Single and paired changes in a nanobody modelled against a glutaredoxin domain

The target was a glutaredoxin domain-containing protein from Micrococcales, and its sequence may cover only one domain of that protein. The site spanned the face of several strands, an adjoining helical stretch and nearby loops.

Target sequence: MTAPVPVTVYSKPSCVQCTATKRHLDRKHITYEEDDATTDGNLAAILSLGHKAAPVVVIAPDGPGSELSWAEYRPDLIDALAENRIDDIRNALDRKAT

Starting nanobody (VHH) sequence: QVQLVESGGGLVQAGDSLTLSCAASGRTFIIRIMGWFRQHPGKEREFVASISWSGGSTYYADSVKGRFTISRDDVKNMVYLQMNSLKPEDTAVYYCAAKLGDNIKNVYVGYPYWGQGTQVTVSS

Modelled complex:
């Protein structure tokens, strides 16, 4: 019935916030794809989303073309995602986007 | 920024073939993967096929394998979708999209650039 929201985490080795993000997602039983934040293509993708460094979490709550994303370890957003509170995530990201 | 323009849609009969084209312009050097998606009435966009910008790797949705072929012309910055053995279920608006990330199998995220779409209608 309820399809899980697709989640991708761009991460790198020796990254404390990346570890915290992945552990929090695991704790909330959120399935995610992990991609390497250090490749040229993935770094360009991160920069095009308006972020500077790993970790970057990208979700697609309404399928392709519906992406929302954030950088850094954001336990508030991971908790909201686990509870399917997508509008709370949108509102939080809009305030940060100027 | 990257601009994408689709063309080649139309009305065809079941069993016919049709080729869609997507022209990329602007900062095309940032593109890593090109994809085709489609949207049936009242549904979310769904993945159809993708190709690496170098042309070395392709990936297809199960529903189109063996019937559709994605290809790229690196001189013209064009991507094509050859659609053979068309069925009424293939009726949709088809979108070209450009992916900046490297993971061709991650079909849901990493596509920030989209065309406006081209209608394909397959009659019985």
């Amino acid at each position: 019935m309820t399809a899980p929201v697709p989640v991708t985490v761009y991460s790198k080795p020796s990254c404390v916030q990346c570890t915290a993000t992945k552990r929090h997602l695991d704790r909330k039983h959120i399935t995610y794809e992990e991609d390497d934040a250090t490749t040229d293509g993935n770094l360009a993708a991160i920069l095009s989303l308006g972020h500077k460094a790993a970790p970057v979490v990208v979700i697609a709550p309404d399928g392709p073309g519906s992406e929302l994303s954030w950088a850094e370890y954001r336990p508030d957003l991971i908790d909201a995602l686990a509870e399917n509170r997508i509008d709370d995530i949108r509102n939080a990201l809009d305030r940060k986007a100027t | 920024q990257v601009q994408l323009v689709e063309s080649g849609g139309g009305l065809v009969q079941a069993g016919d073939s049709l080729t869609l084209s997507c022209a990329a312009s602007g900062r095309t050097f940032i593109i890593r993967i090109m994809g085709w998606f489609r949207q049936h009435p009242g549904k979310e966009r769904e993945f159809v096929a993708s190709i690496s910008w170098s042309g070395g790797s392709t990936y297809y949705a199960d529903s189109v394998k063996g019937r559709f072929t994605i290809s790229r012309d690196d001189v013209k910055n064009m991507v094509y979708l050859q659609m053979n053995s068309l069925k009424p279920e293939d009726t949709a608006v088809y979108y070209c999209a450009a992916k900046l990330g490297d993971n061709i199998k991650n079909v849901y995220v990493g596509y920030p650039y989209w065309g406006q779409g081209t209608q394909v209608t397959v009659s019985s």

None of these binders was made or assayed, and all structures and binding effects are predictions. Residues are numbered sequentially along each chain, not by an antibody scheme.

In the starting model, CDR3 supplied most of the interface. Its D102, N103 and N106 formed hydrogen bonds, while L100, Y108 and V109 packed against the target. The binder's framework residues F37 and W114 rested on the target loop around P64. Each mutant was built from the running best, initially this starting design, and compared with it. All changes were in the binder.

1. N106→R with Y111→S, both in CDR3, was predicted to destabilize the complex greatly, and the starting design was kept. N106 had hydrogen-bonded to the target's T8, whereas Y111 had only grazed the target's E67. The mutant could not be placed reliably. A long, charged arginine may be unable to reproduce the short amide's bond, but the loss of the aromatic ring could also have mattered.

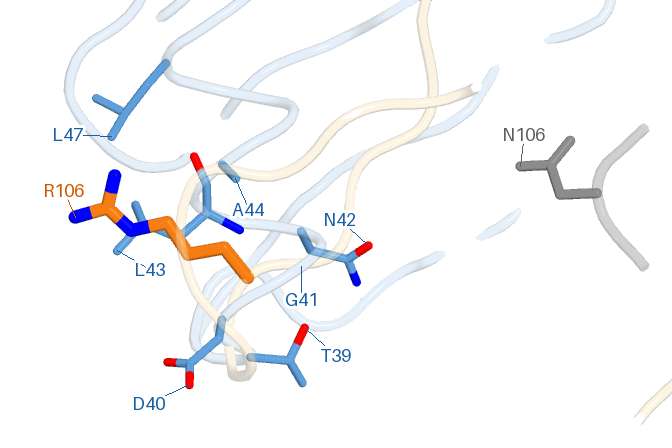
N106→R, overlaid on the earlier pose near target residues T39 to A44 and L47, with the old side chain gray, the new one orange and the target blue. Dashes in these pictures mark polar contacts in a single prediction; some don't hold up in repeat predictions, and the text doesn't count them.

2. R32→Y in CDR1 with Y111→R in CDR3 came out behind in the prediction and was dropped. R32 had lain against the target's G41, and Y111 beside the target's E67. Although an arginine near a glutamate might suggest a salt bridge, there was no dependable pose to support one, or to show which change was at fault.

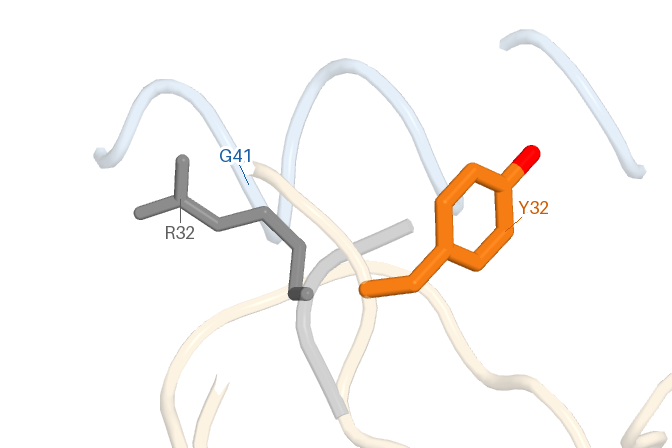
R32→Y, overlaid on the earlier pose beside target G41.

3. L100→V with P112→L, both in CDR3, was predicted to stabilize the complex and became the running best. L100 had touched the target's A45, and valine met both A44 and A45. Leucine packed against the target's S48, which proline had scarcely reached. Elsewhere, Y108 added contacts with the target's A60 and G63, and V109 with its Y10, although the bond from the G110 backbone to the target's E67 was lost. A closer nonpolar fit along the helix probably helped, but neither change could be credited alone.

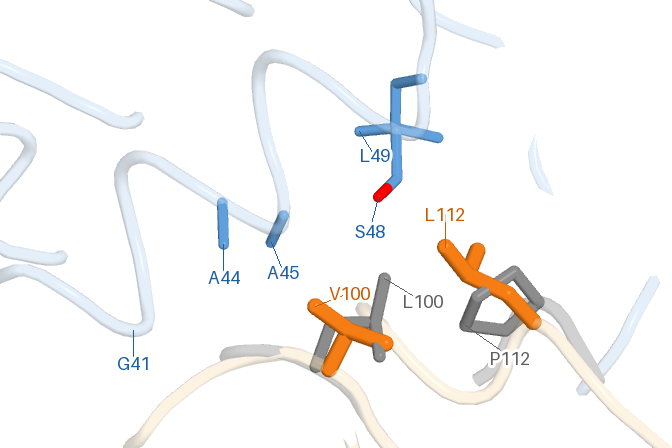
L100→V and P112→L with target G41, A44, A45, S48 and L49.

4. The CDR3 pair G101→S and N106→Y fell far behind in the prediction and was discarded. G101 had skirted the target's G41, N42 and A45, where there may be little room for a side chain. Tyrosine replaced the amide that bonded to the target's T8 with a bulky ring. Either could explain why the mutant had no trustworthy pose.

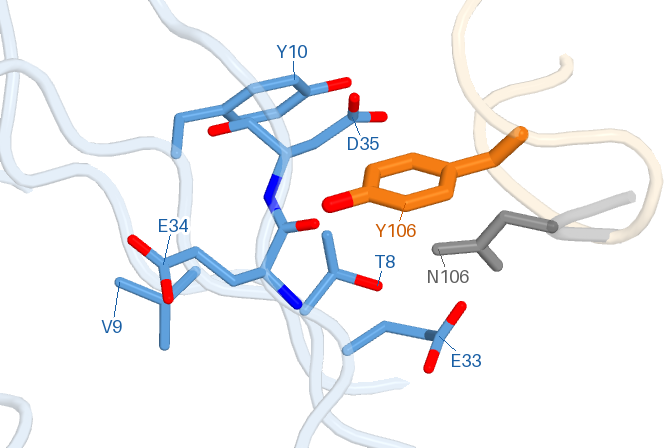
N106→Y, overlaid on the earlier pose near target T8, Y10, E33 and D35.

5. D102→G with V109→I in CDR3 was expected to hurt badly and was not kept. D102 had hydrogen-bonded to the target's T39 and the backbone of G41, and through its own backbone to N42. V109 had packed on the target's T8, Y10 and V58. No reliable pose remained. Removing the carboxylate and loosening the loop seemed a likelier cause than adding one carbon to valine.

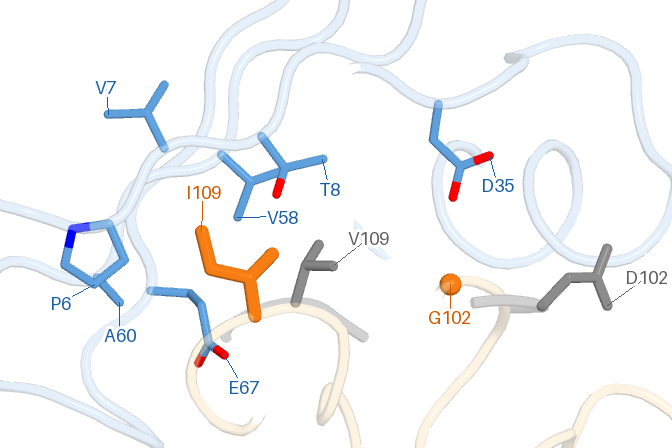
V109→I and D102→G with target residues including T8, D35, V58 and E67.

6. With D102→E and N106→G in CDR3, the complex was predicted to be much less stable, so the running best stood. The model gave no credible placement. Glutamate kept the charge of D102, but its extra length may have misaligned the bonds to the target's T39 and G41. Glycine also removed the side chain that bonded to the target's T8, so length alone was not tested.

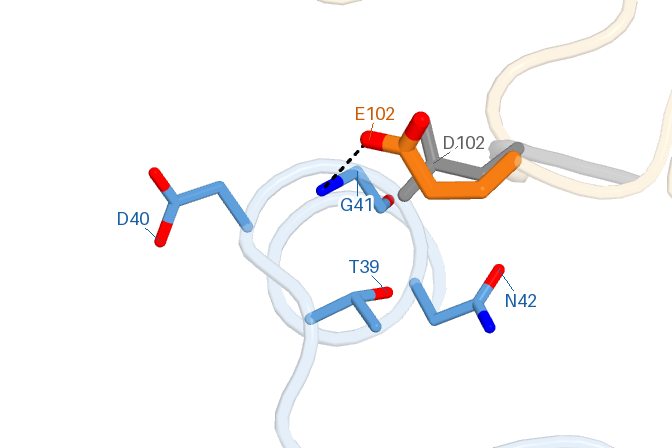
D102→E beside target T39, D40, G41 and N42.

7. The single CDR3 change L112→F came out ahead in the prediction and was carried forward. Leucine had packed only on the target's S48, whereas phenylalanine covered A45, S48 and L49. The G110 backbone also regained its bond to the target's E67. The gain belonged to this change alone, most plausibly because a broad ring covers that largely nonpolar helix face more fully.

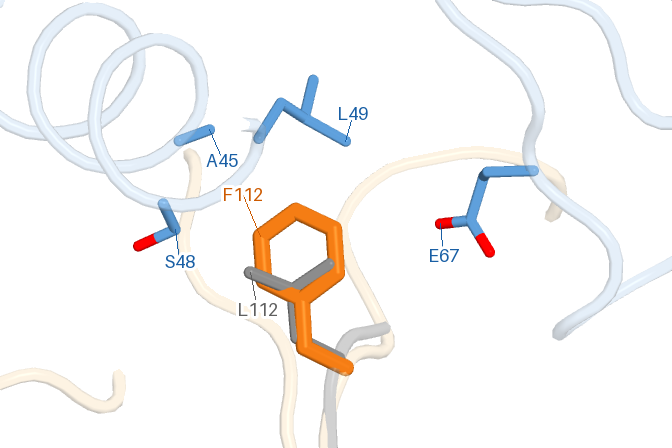
L112→F with target A45, S48, L49 and E67.

8. F29→S in CDR1 with V107→P in CDR3 was expected to help, and this mutant became the running best. Position 29 made no persistent contact before or after, and position 107 only brushed the target's P64 in both forms. The binder's framework R45 newly packed on P64. Proline may have stiffened CDR3 in a useful shape, but the contacts did not establish the cause.

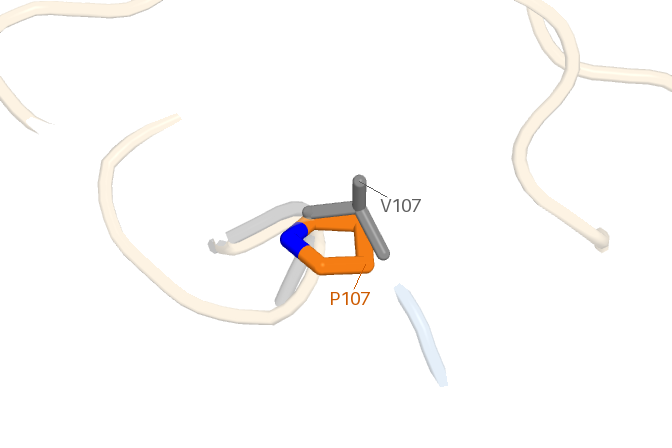
V107→P, with no target residue close enough to be drawn.

9. I33→V in CDR1 with V109→I in CDR3 left the prediction about level, and neither was adopted. Binder position 33 stayed without lasting target contact, and isoleucine met the same target residues as valine: T8, Y10 and V58. The binder's E44 gained contact with the target's G63, while G110 lost its bond to the target's E67. Isoleucine thus appeared tolerable, which pointed further toward D102→G as the problem in mutant 5.

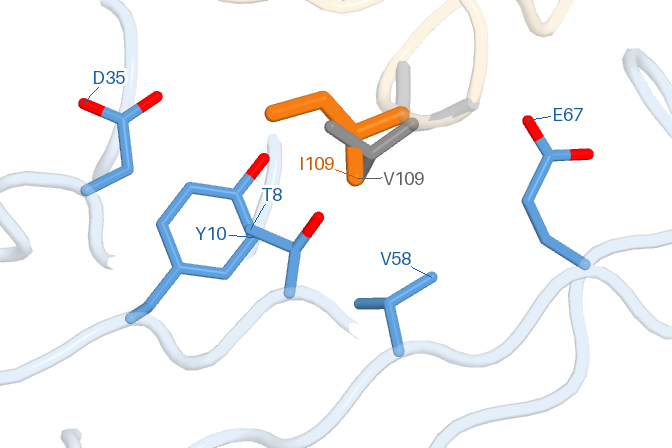
V109→I with target T8, Y10, D35, V58 and E67.

10. G101→A with Y108→F, both in CDR3, was predicted to destabilize the complex severely and was set aside. G101 had lain lightly against the target's G41, N42 and A45, and Y108 had packed on its P6, A60, G63 and P64. The mutant's pose was uncertain. As in mutant 4, a side chain at 101 may have crowded the helix or strained the loop, although a role for the tyrosine hydroxyl could not be excluded.

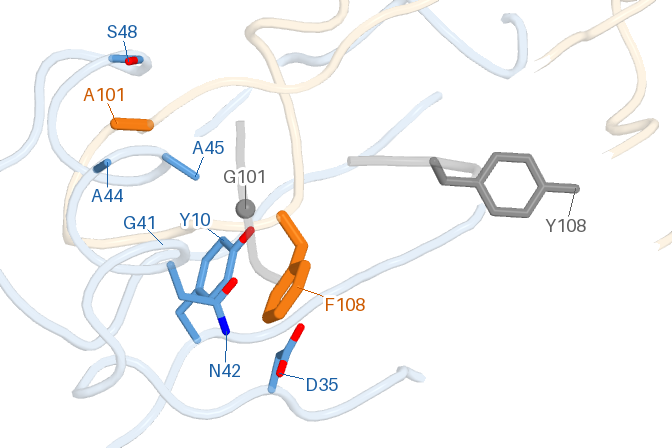
Y108→F and G101→A, overlaid on the earlier pose near target residues including G41, N42, A44 and A45.

11. Y111→W alone, in CDR3, was expected to hurt and was not retained. Tyrosine had grazed the target's G65 and E67, and tryptophan grazed only E67. The binder's R45 also lost contact with the target's P64. The larger ring gained no packing and may have disturbed its neighbours.

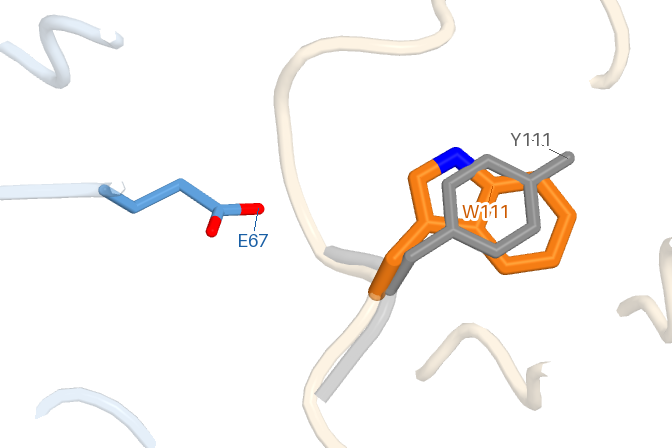
Y111→W beside target E67.

12. N103→R with V109→K in CDR3 finished far behind in the prediction, leaving the running best in place. N103 had hydrogen-bonded to the target's D35, and V109 had sat on its T8, Y10 and V58. No convincing pose was found. Positive charge might seem suited to this acidic target, but lysine was probably a poor match for the nonpolar patch, and arginine may have been too long to replace the amide.

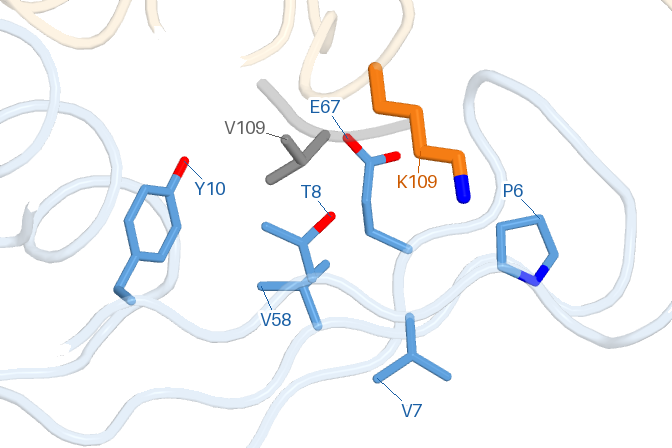
V109→K, overlaid on the earlier pose near target T8, Y10, V58 and E67.

13. For V100→P with V109→I in CDR3, the prediction was a large destabilization, and the mutant was dropped. The binder shifted: position 100 moved from the target's A44 and A45 to G41, and position 109 left Y10 while reaching P6, V7, I59 and A60. D102 lost its bonds to the target's T39 and G41, and R32 its contact with G41. New bonds from G101 to the target's N42 and N103 to its E33, and packing of F112 on its Y10, evidently did not compensate. Since isoleucine was tolerated in mutant 9, a proline-imposed distortion was the likelier cause.

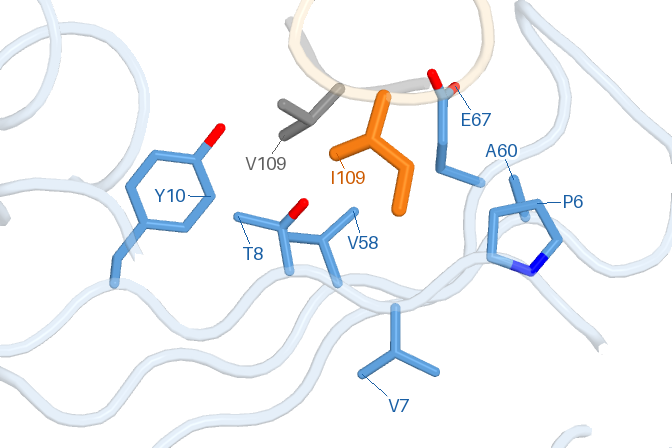
V109→I with target residues including P6, V7, T8, V58 and A60.

14. R32→L in CDR1 with V109→Y in CDR3 was expected to hurt greatly and was also left out. Leucine only grazed the target's G41, on which arginine had packed. Tyrosine kept the target's Y10 and V58, gave up T8, reached A45 and L49, and hydrogen-bonded to the I46 backbone. Meanwhile, the binder's R45 lost the target's P64, and G110 its bond to the target's E67. The ring may have won its new contacts by displacing the rest of the interface, though R32→L could have contributed.

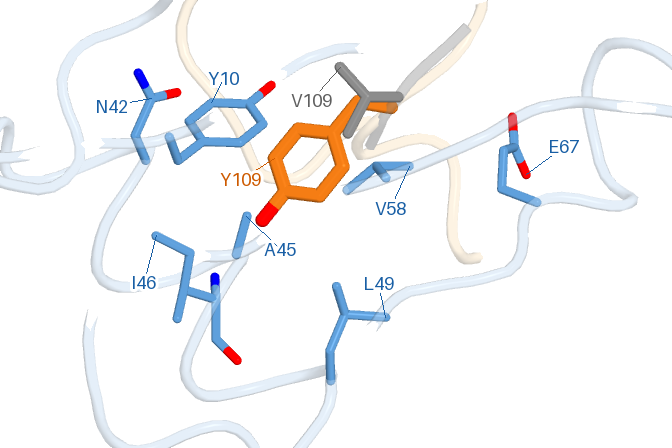
V109→Y with target residues including Y10, A45, I46, L49 and V58.

15. D102→S with F112→L, both in CDR3, came out far behind in the prediction and was not adopted. The mutant lacked a reliable pose. Leucine undid the change that had covered the target's A45, S48 and L49, but earlier designs with L112 had docked well. The further damage therefore probably came from serine, which is shorter than aspartate and uncharged, failing to hold the target's T39 and G41.

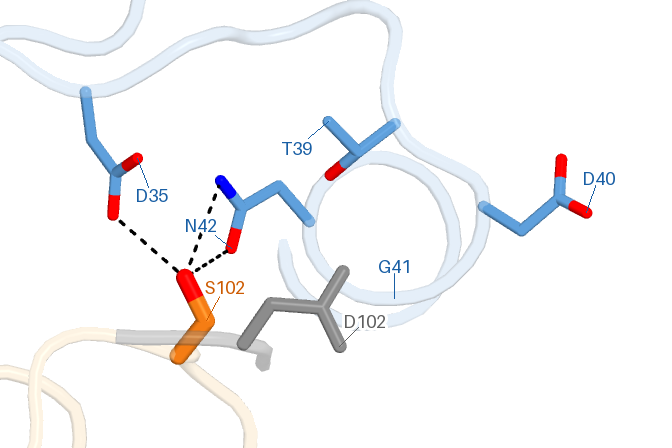
D102→S with target D35 and T39 to N42.

16. R32→N in CDR1 with Y108→R in CDR3 was predicted to destabilize the complex sharply, and the running best was unchanged. Asparagine may have been too short to reach the target's G41, and arginine lacked the aromatic ring that had packed on the target's P6, A60, G63 and P64. Without a dependable pose, the two effects could not be separated.

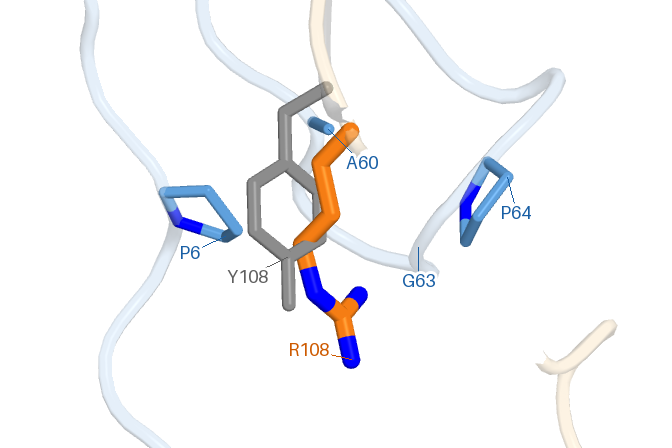
Y108→R with target P6, A60, G63 and P64.

The best design overall was mutant 8, carrying F29→S, L100→V, V107→P and P112→F. It came out far ahead of the start in the prediction, with a confidently modelled interface.

Final sequence: QVQLVESGGGLVQAGDSLTLSCAASGRTSIIRIMGWFRQHPGKEREFVASISWSGGSTYYADSVKGRFTISRDDVKNMVYLQMNSLKPEDTAVYYCAAKVGDNIKNPYVGYFYWGQGTQVTVSS

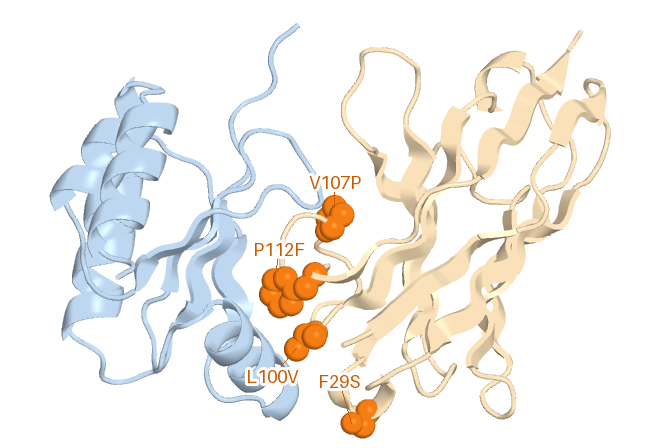
The final complex, with the target pale blue, the binder pale orange and side chains that differ from the start shown as orange spheres.

Against this target, the predictions favored a CDR3 that combined short polar side chains with well-fitted nonpolar ones. The polar set was D102 at the target's T39, G41 and N42, N103 at its D35, and N106 at its T8. The nonpolar set was valine at 100 against the target's A44 and A45, tyrosine at 108 against its P6 and P64 loop, and valine or isoleucine at 109 on its T8, Y10 and V58. Phenylalanine at 112, over the target's A45, S48 and L49, had the most direct support. The binder's R32 on the target's G41, and its F37, R45 and W114 on the target's P64, completed the interface, and S29 and P107 were favored as a pair.

The predictions disfavored replacing the polar set, R32, Y108 or Y111, adding a side chain at 101, proline at 100, and lysine or tyrosine at 109. Apart from Y111→W, those changes were made only in pairs, so each warning remained an inference.